A binder at this site on the type II toxin-antitoxin system HicB family antitoxin of Psychrilyobacter faced a mixed chemical problem: aromatic strand residues lay among acidic side chains, beside a helical surface carrying positive charges.

Target sequence: MKNIYIYPAIFSYANDNDDNDDILVEFPNLDGVFTFGTRPKEAYYKAKNCLESYLYRMEERGKIIPEPPKKNDIKLKENQVIEMIKVNMNLVRDEIHNKAV

Starting nanobody: QVQLVESGGGLVRTGGSLRLSCAASGSTFTNAAIKWYRQAPGLQREWIATIALYSPIEYASSVEGRFTGSRENEETVYLYLNNLEPEDTAVYYCEVIFGSSWLRYWGQGTQVTVSS

Here is the predicted structure of the unmutated complex.
């Protein structure tokens, strides 16, 4: 069972023509794994939680978890940056296990 | 082209409950997020809730504890409105967001009216 996962997350900031101030955070190769924050620190934390929830669900269901894309293969648009998100699944599993008791 | 239809609005007394639904036509919600908003006459549109696949449902503080979001299937999302107050009177809208494209679609809205 893999314990440490590290995935690139793309943070997309609003441009001049967008009246939405949300920061979109999405994970390449992970379908439906995205979230929104209003500030960079909040967006990072929410992205980490989003990835944790995805990984737990995949493990629980015995699904194959896609490999992270190579950072160099990710093409960024203007107003986008990459952050590497690290998840320790031992901590995630322990937290959920304690709630089930 | 995606079309959204909100439904389930109506007239209800203070303390009552309603279930709003948001359904897509021509597509599904498989990899999308749904946001709920409301707009009362003369006020700015207010965000109420965000429903996404891999995150806890988020609520505005004005409705937390009273409203509950749910994703029933790939085609329909619900918003349960409990302990309604006259201040909850508004047109309620859903918005679907597809993450990889930032495409955003809005419904026409459904009216909720809460009487004293």
């Amino acid at each position: 069972m893999k314990n440490i996962y590290i995935y690139p997350a793309i943070f997309s900031y609003a441009n001049d023509n967008d009246d939405n101030d949300d920061i979109l955070v999405e994970f390449p190769n992970l379908d439906g794994v995205f979230t929104f924050g209003t500030r960079p620190k909040e967006a990072y934390y929410k992205a980490k939680n989003c990835l944790e929830s995805y990984l737990y669900r995949m493990e629980e269901r015995g699904k194959i978890i896609p490999e992270p894309p190579k950072k160099n293969d990710i093409k960024l648009k203007e107003n986008q940056v990459i952050e590497m998100i690290k998840v320790n699944m031992n901590l995630v599993r322990d937290e959920i296990h304690n709630k089930a008791v | 082209q995606v079309q959204l239809v909100e439904s389930g609005g109506g007239l209800v007394r203070t303390g009552g409950s309603l279930r709003l639904s948001c359904a897509a036509s021509g597509s599904t919600f498989t990899n999308a997020a749904i946001k709920w908003y409301r707009q009362a006459p003369g006020l700015q549109r207010e965000w109420i809730a965000t429903i996404a696949l891999y995150s806890p449902i988020e609520y505005a503080s004005s409705v937390e504890g009273r409203f509950t979001g749910s994703r029933e299937n790939e085609e329909t999302v619900y918003l349960y409105l409990n302990n309604l107050e006259p201040e909850d009177t508004a047109v309620y809208y859903c918005e679907v967001i597809f993450g990889s494209s930032w495409l955003r679609y809005w419904g026409q809205g459904t009216q909720v009216t809460v009487s004293s």

All structures and binding outcomes here came from computational prediction, not measurement. Numbering runs sequentially along each chain rather than by an antibody scheme, and substitutions always refer to the binder.

Initially, the binder's A33 and I97 lay against target F36, with A33 also covering target F34. Binder Y54 nestled among target G32, V33, S53, Y54 and R57, while binder K35 and E58 formed salt bridges with target D22 and K46, respectively. Each candidate was built on the best design so far, the incumbent, and its substitutions were kept only if it did better.

Computed against the starting design, A32W with S100H was negative for binding. The CDR1 tryptophan only grazed target F34, as alanine had, and the CDR3 histidine made glancing contacts around target E26. Binder L53 lost its backbone hydrogen bond to target R57, possibly contributing to the decline.

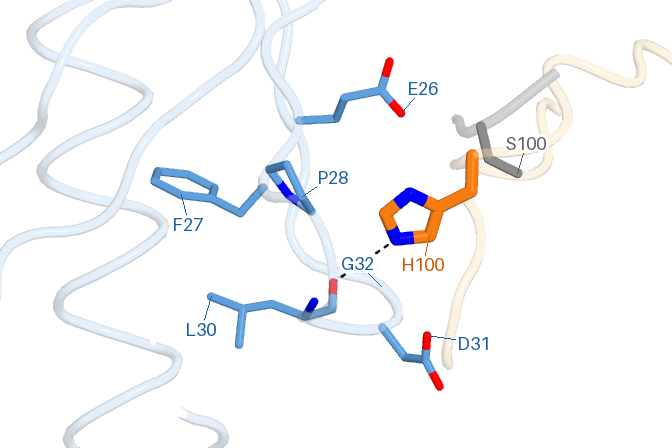
S100H near target E26, D31 and G32, with the old side chain gray, the new one orange and target residues blue. Here and below, any dashes link polar atoms that lie close in one sampled model; a bond that most other predictions lack is treated as absent in the text.

For the G99F and S100I candidate, the interface was predicted to bind far worse. Both small CDR3 residues had skimmed target E26, and their bulkier replacements left no reliable binding arrangement to interpret.

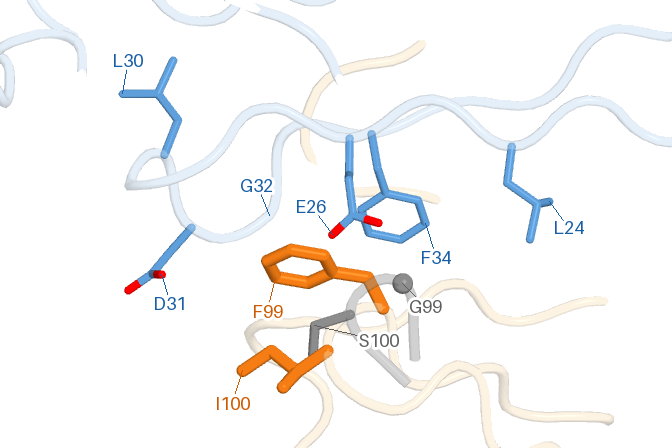
G99F and S100I near target L24, E26 and F34.

Candidate A32S with S55N behaved in the model as an improved binder and became the incumbent. Binder position 32 still only brushed target F34. In CDR2, however, asparagine replaced serine's faint contacts with hydrogen bonds to target T35, N49 and the K46 backbone, and rested against C50. The amide's longer reach plausibly helped, although neither substitution was tested alone.

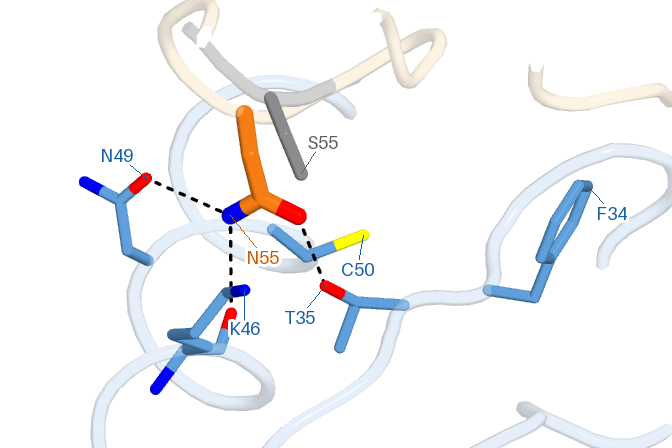
S55N near target T35, K46, N49 and C50.

Between the incumbent and the N31L and Y54M candidate, the better predicted binder was the incumbent, by far. Binder N31 had lain against target D31 and G32, and binder Y54 had spanned the target's loop and helix. The candidate could not be placed reliably, leaving the cause unresolved.

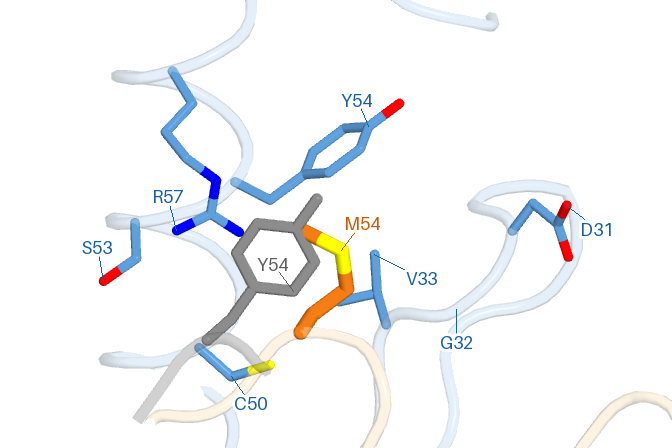
Y54M near target V33, S53, Y54 and R57.

Computed against the incumbent, T30V with S100H was positive for binding, and both were kept. Neither CDR1 threonine nor valine held a steady contact. Histidine, unlike serine, hydrogen-bonded to target E26 and the G32 backbone, while binder N31 and R104 gained hydrogen bonds to target D31 and N20, respectively. S100H had earlier accompanied a loss, suggesting that the surrounding residues mattered.

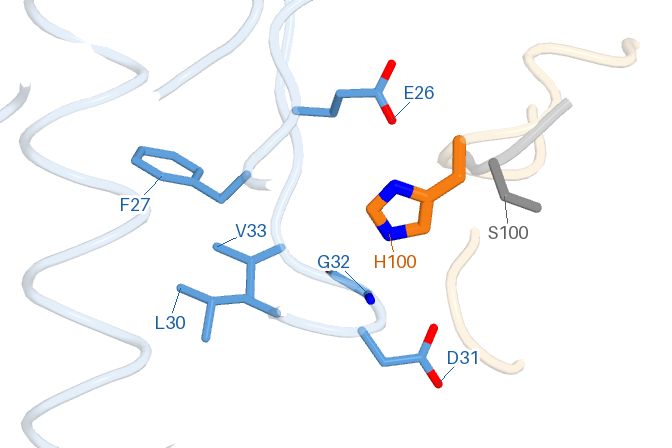
S100H near target E26 and G32.

With A33M, A52I and G99I, the interface was predicted to bind better, giving a new incumbent. In CDR2, I52 reached target F34 and F36 where alanine had made no lasting contact. Binder I99 settled against target F34, which glycine had only skimmed, and binder M33 kept target F36 but left F34.

The binder shifted, gaining a hydrogen bond from its N55 to the target F34 backbone while losing its K35 salt bridge and N31 packing. Burying the aromatic rings under larger nonpolar side chains probably outweighed those losses.

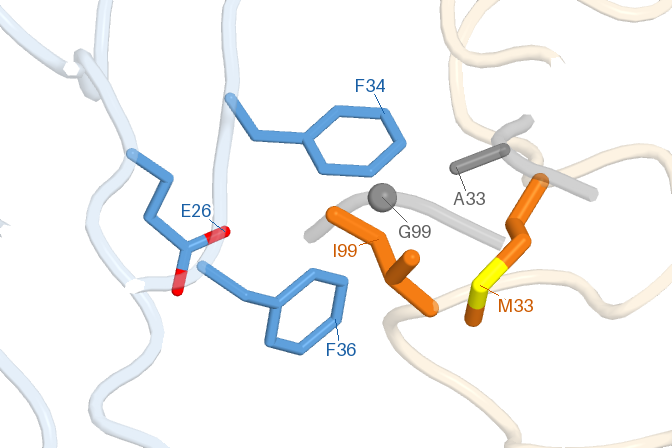
A33M and G99I near target E26, F34 and F36.

Candidate L53F with N55Y was modelled as a severely compromised binder. In CDR2, phenylalanine leaned on target R57, whereas leucine had made only light contacts. Tyrosine lay against target T35 and the helix but lost asparagine's hydrogen bonds to the strand. Binder Y54 also left target S53, and binder R71 approached the like-charged target R57. Any of these could have hurt.

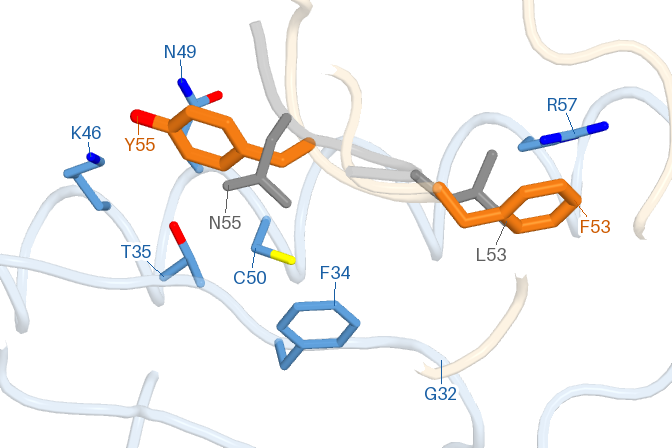
N55Y and L53F near target T35, C50 and R57.

Of the incumbent and the L53P and I99A candidate, the incumbent was expected to bind far better. Both new residues contacted target F34, so the contacts did not readily explain this. Alanine may have buried less of the ring than isoleucine, or proline may have constrained CDR2 unfavorably.

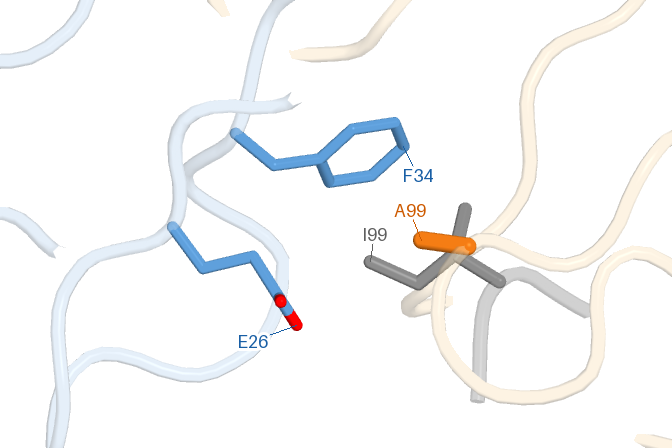
I99A near target E26 and F34.

The computed effect of N55S with H100R was negative for binding. Serine kept asparagine's hydrogen bonds to target T35 and the F34 backbone, and arginine turned histidine's hydrogen bond with target E26 into a salt bridge. These contacts left the decline unexplained, though charge pairs do not always repay the cost of shedding water.

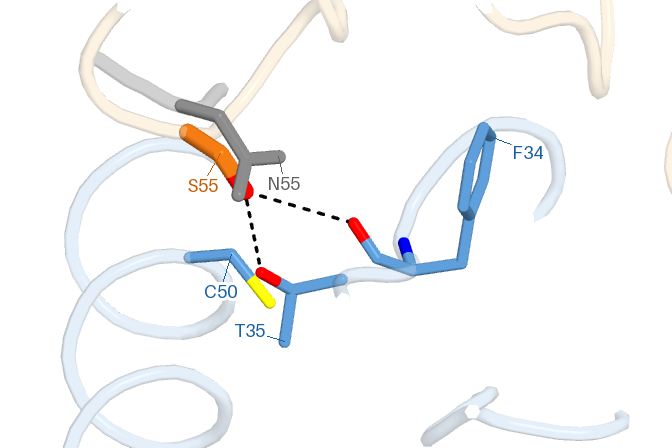
N55S near target F34, T35 and C50.

For L53Y with Y54R, the interface was predicted to bind far worse. Binder Y53 gained firmer contact with target F34, but binder R54 exchanged tyrosine's broad contacts for a place against target R57, probably a repulsive pairing. The binder shifted, restoring its K35 salt bridge but bringing its E58 near the similarly acidic target E42.

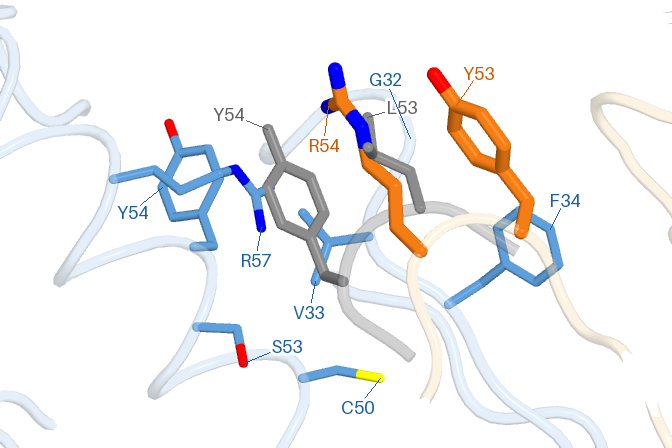
Y54R and L53Y near target F34, Y54 and R57.

Candidate L53I with I99V behaved as a weaker binder in the prediction. Binder position 53 stayed peripheral, while valine retained target F34 and added L24. No lost packing partner accounted for the result, although valine offers less nonpolar surface than isoleucine.

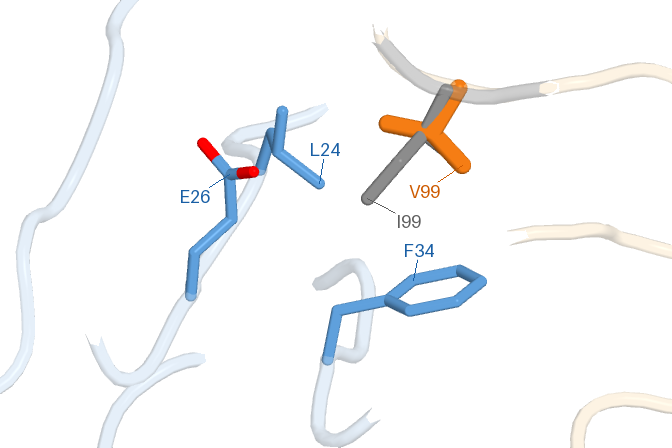
I99V near target L24, E26 and F34.

Between the incumbent and the H100D and S101T candidate, neither was the clearly better predicted binder, so the incumbent stayed. Aspartate lost the hydrogen bond to target E26, and binder position 101 remained unengaged. That bond was perhaps dispensable, or offset as binder I99 met target E26 and binder R104 formed a salt bridge with target D19.

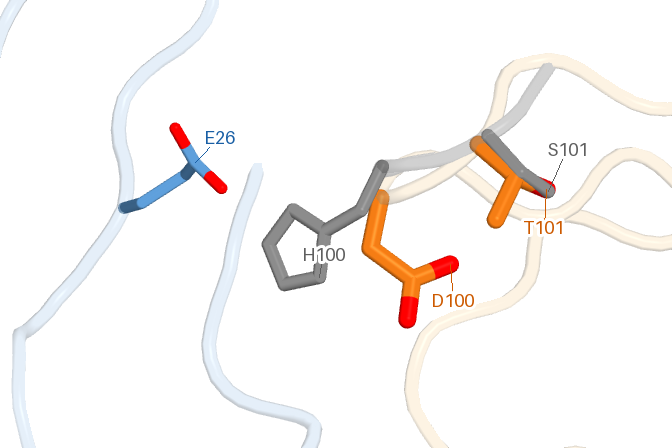
H100D and S101T near target E26.

Computed against the incumbent, L53A with Y54V was strongly negative for binding, and no dependable arrangement emerged. Binder L53 had been peripheral, whereas binder Y54 had spanned target G32, V33 and the helix, making loss of the ring the likelier, though unisolated, cause.

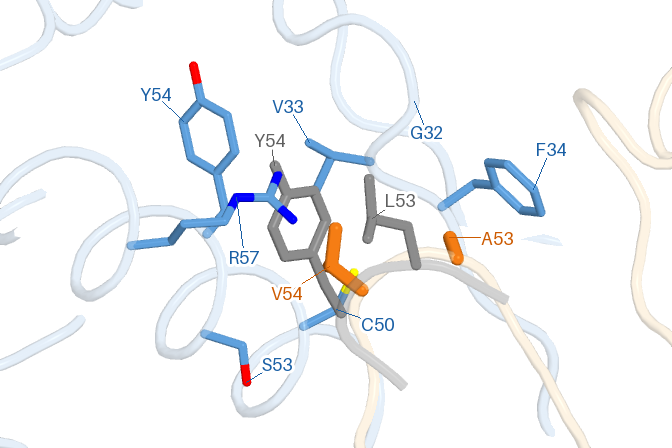
Y54V and L53A near target V33, S53, Y54 and R57.

For V30N with N55L, the interface was predicted to bind far worse. Binder position 30 loosened its contact with target D31. Leucine rested against target T35 and C50 but lost asparagine's hydrogen bonds to T35 and the F34 backbone, suggesting that similar size could not replace polarity.

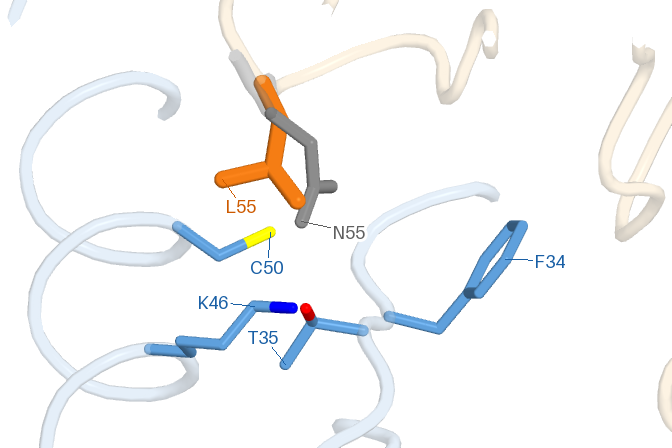
N55L near target F34, T35 and C50.

Candidate T28N with I34F was modelled as an improved binder and became the incumbent. Neither CDR1 position steadily touched the target before or after, so contacts did not explain the gain. An effect on loop shape was possible.

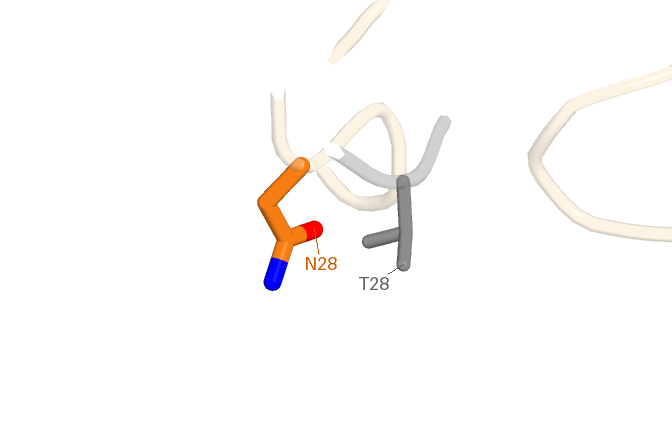
T28N, with no target residue close enough to draw.

Of the incumbent and the V30L and N31G candidate, neither was expected to bind appreciably better, and the incumbent remained. Leucine preserved contact with target D31, while glycine lost asparagine's hydrogen bond to the target G32 backbone. Binder I99 spread onto target L24, E26 and F36, perhaps compensating.

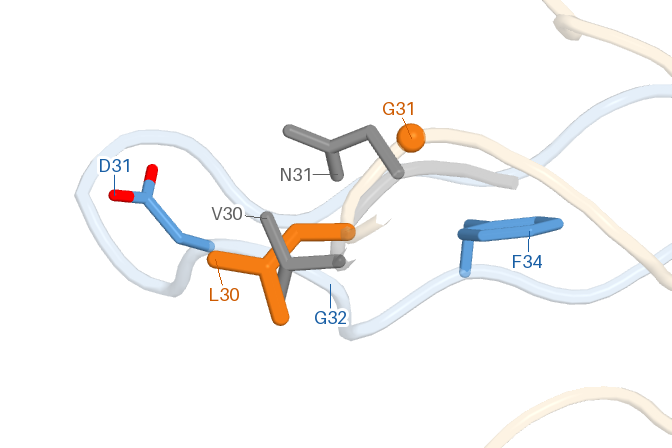
V30L and N31G near target D31, G32 and F34.

The computed effect of V30L, N31R and N55H was strongly negative for binding. Leucine still met target D31, arginine traded a backbone contact for salt bridges with target E26 and D31, and histidine retained the strand hydrogen bonds. However, binder I52 left target F36 and binder E58 lost target K46, suggesting that the larger residues disturbed the wider fit.

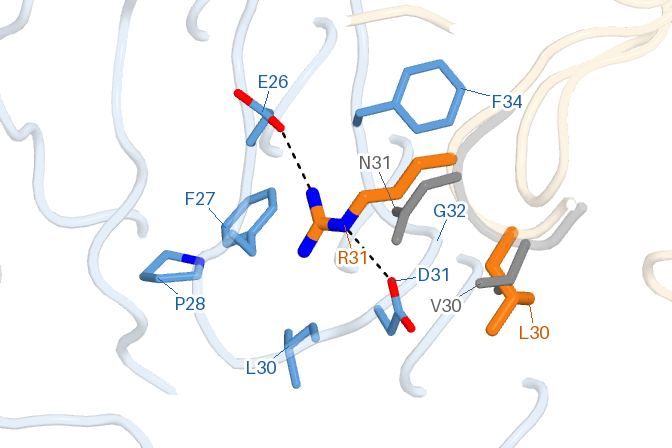
N31R and V30L near target E26, D31 and G32.

The best design overall carried T28N, T30V, A32S, A33M, I34F, A52I, S55N, G99I and S100H. It had a confidently modelled interface and was predicted to bind far better than the start.

Final sequence: QVQLVESGGGLVRTGGSLRLSCAASGSNFVNSMFKWYRQAPGLQREWIATIILYNPIEYASSVEGRFTGSRENEETVYLYLNNLEPEDTAVYYCEVIFIHSWLRYWGQGTQVTVSS

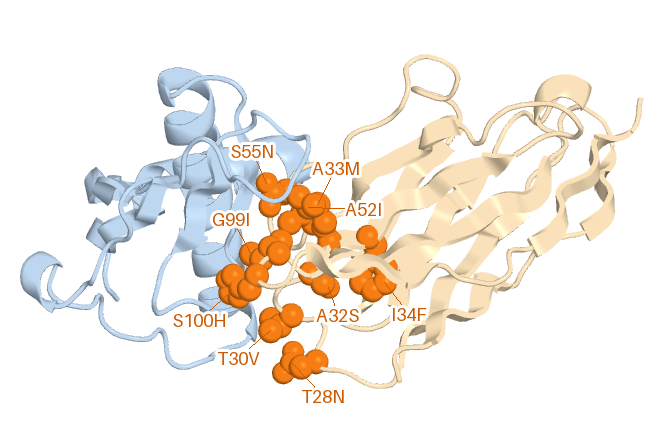
The final complex, with the target pale blue, the binder pale orange and side chains differing from the start as orange spheres.

The predictions favored nonpolar cover for target F34 and F36, supplied by binder M33, I52, I99 and W102. They also favored the binder's tyrosine at 54, between the target's loop and helix, and a compact polar asparagine at 55, bonded to the strand. Around these, binder E58 paired with target K46, while the hydrogen bonds from binder N31 and H100 appeared more negotiable.

Because substitutions came in groups, the warnings remained inferences. Predicted binding fell in candidates that replaced binder Y54 or N55, shortened I99, put phenylalanine at 99, or brought positive charge near target R57, and new salt bridges did not ensure an improvement.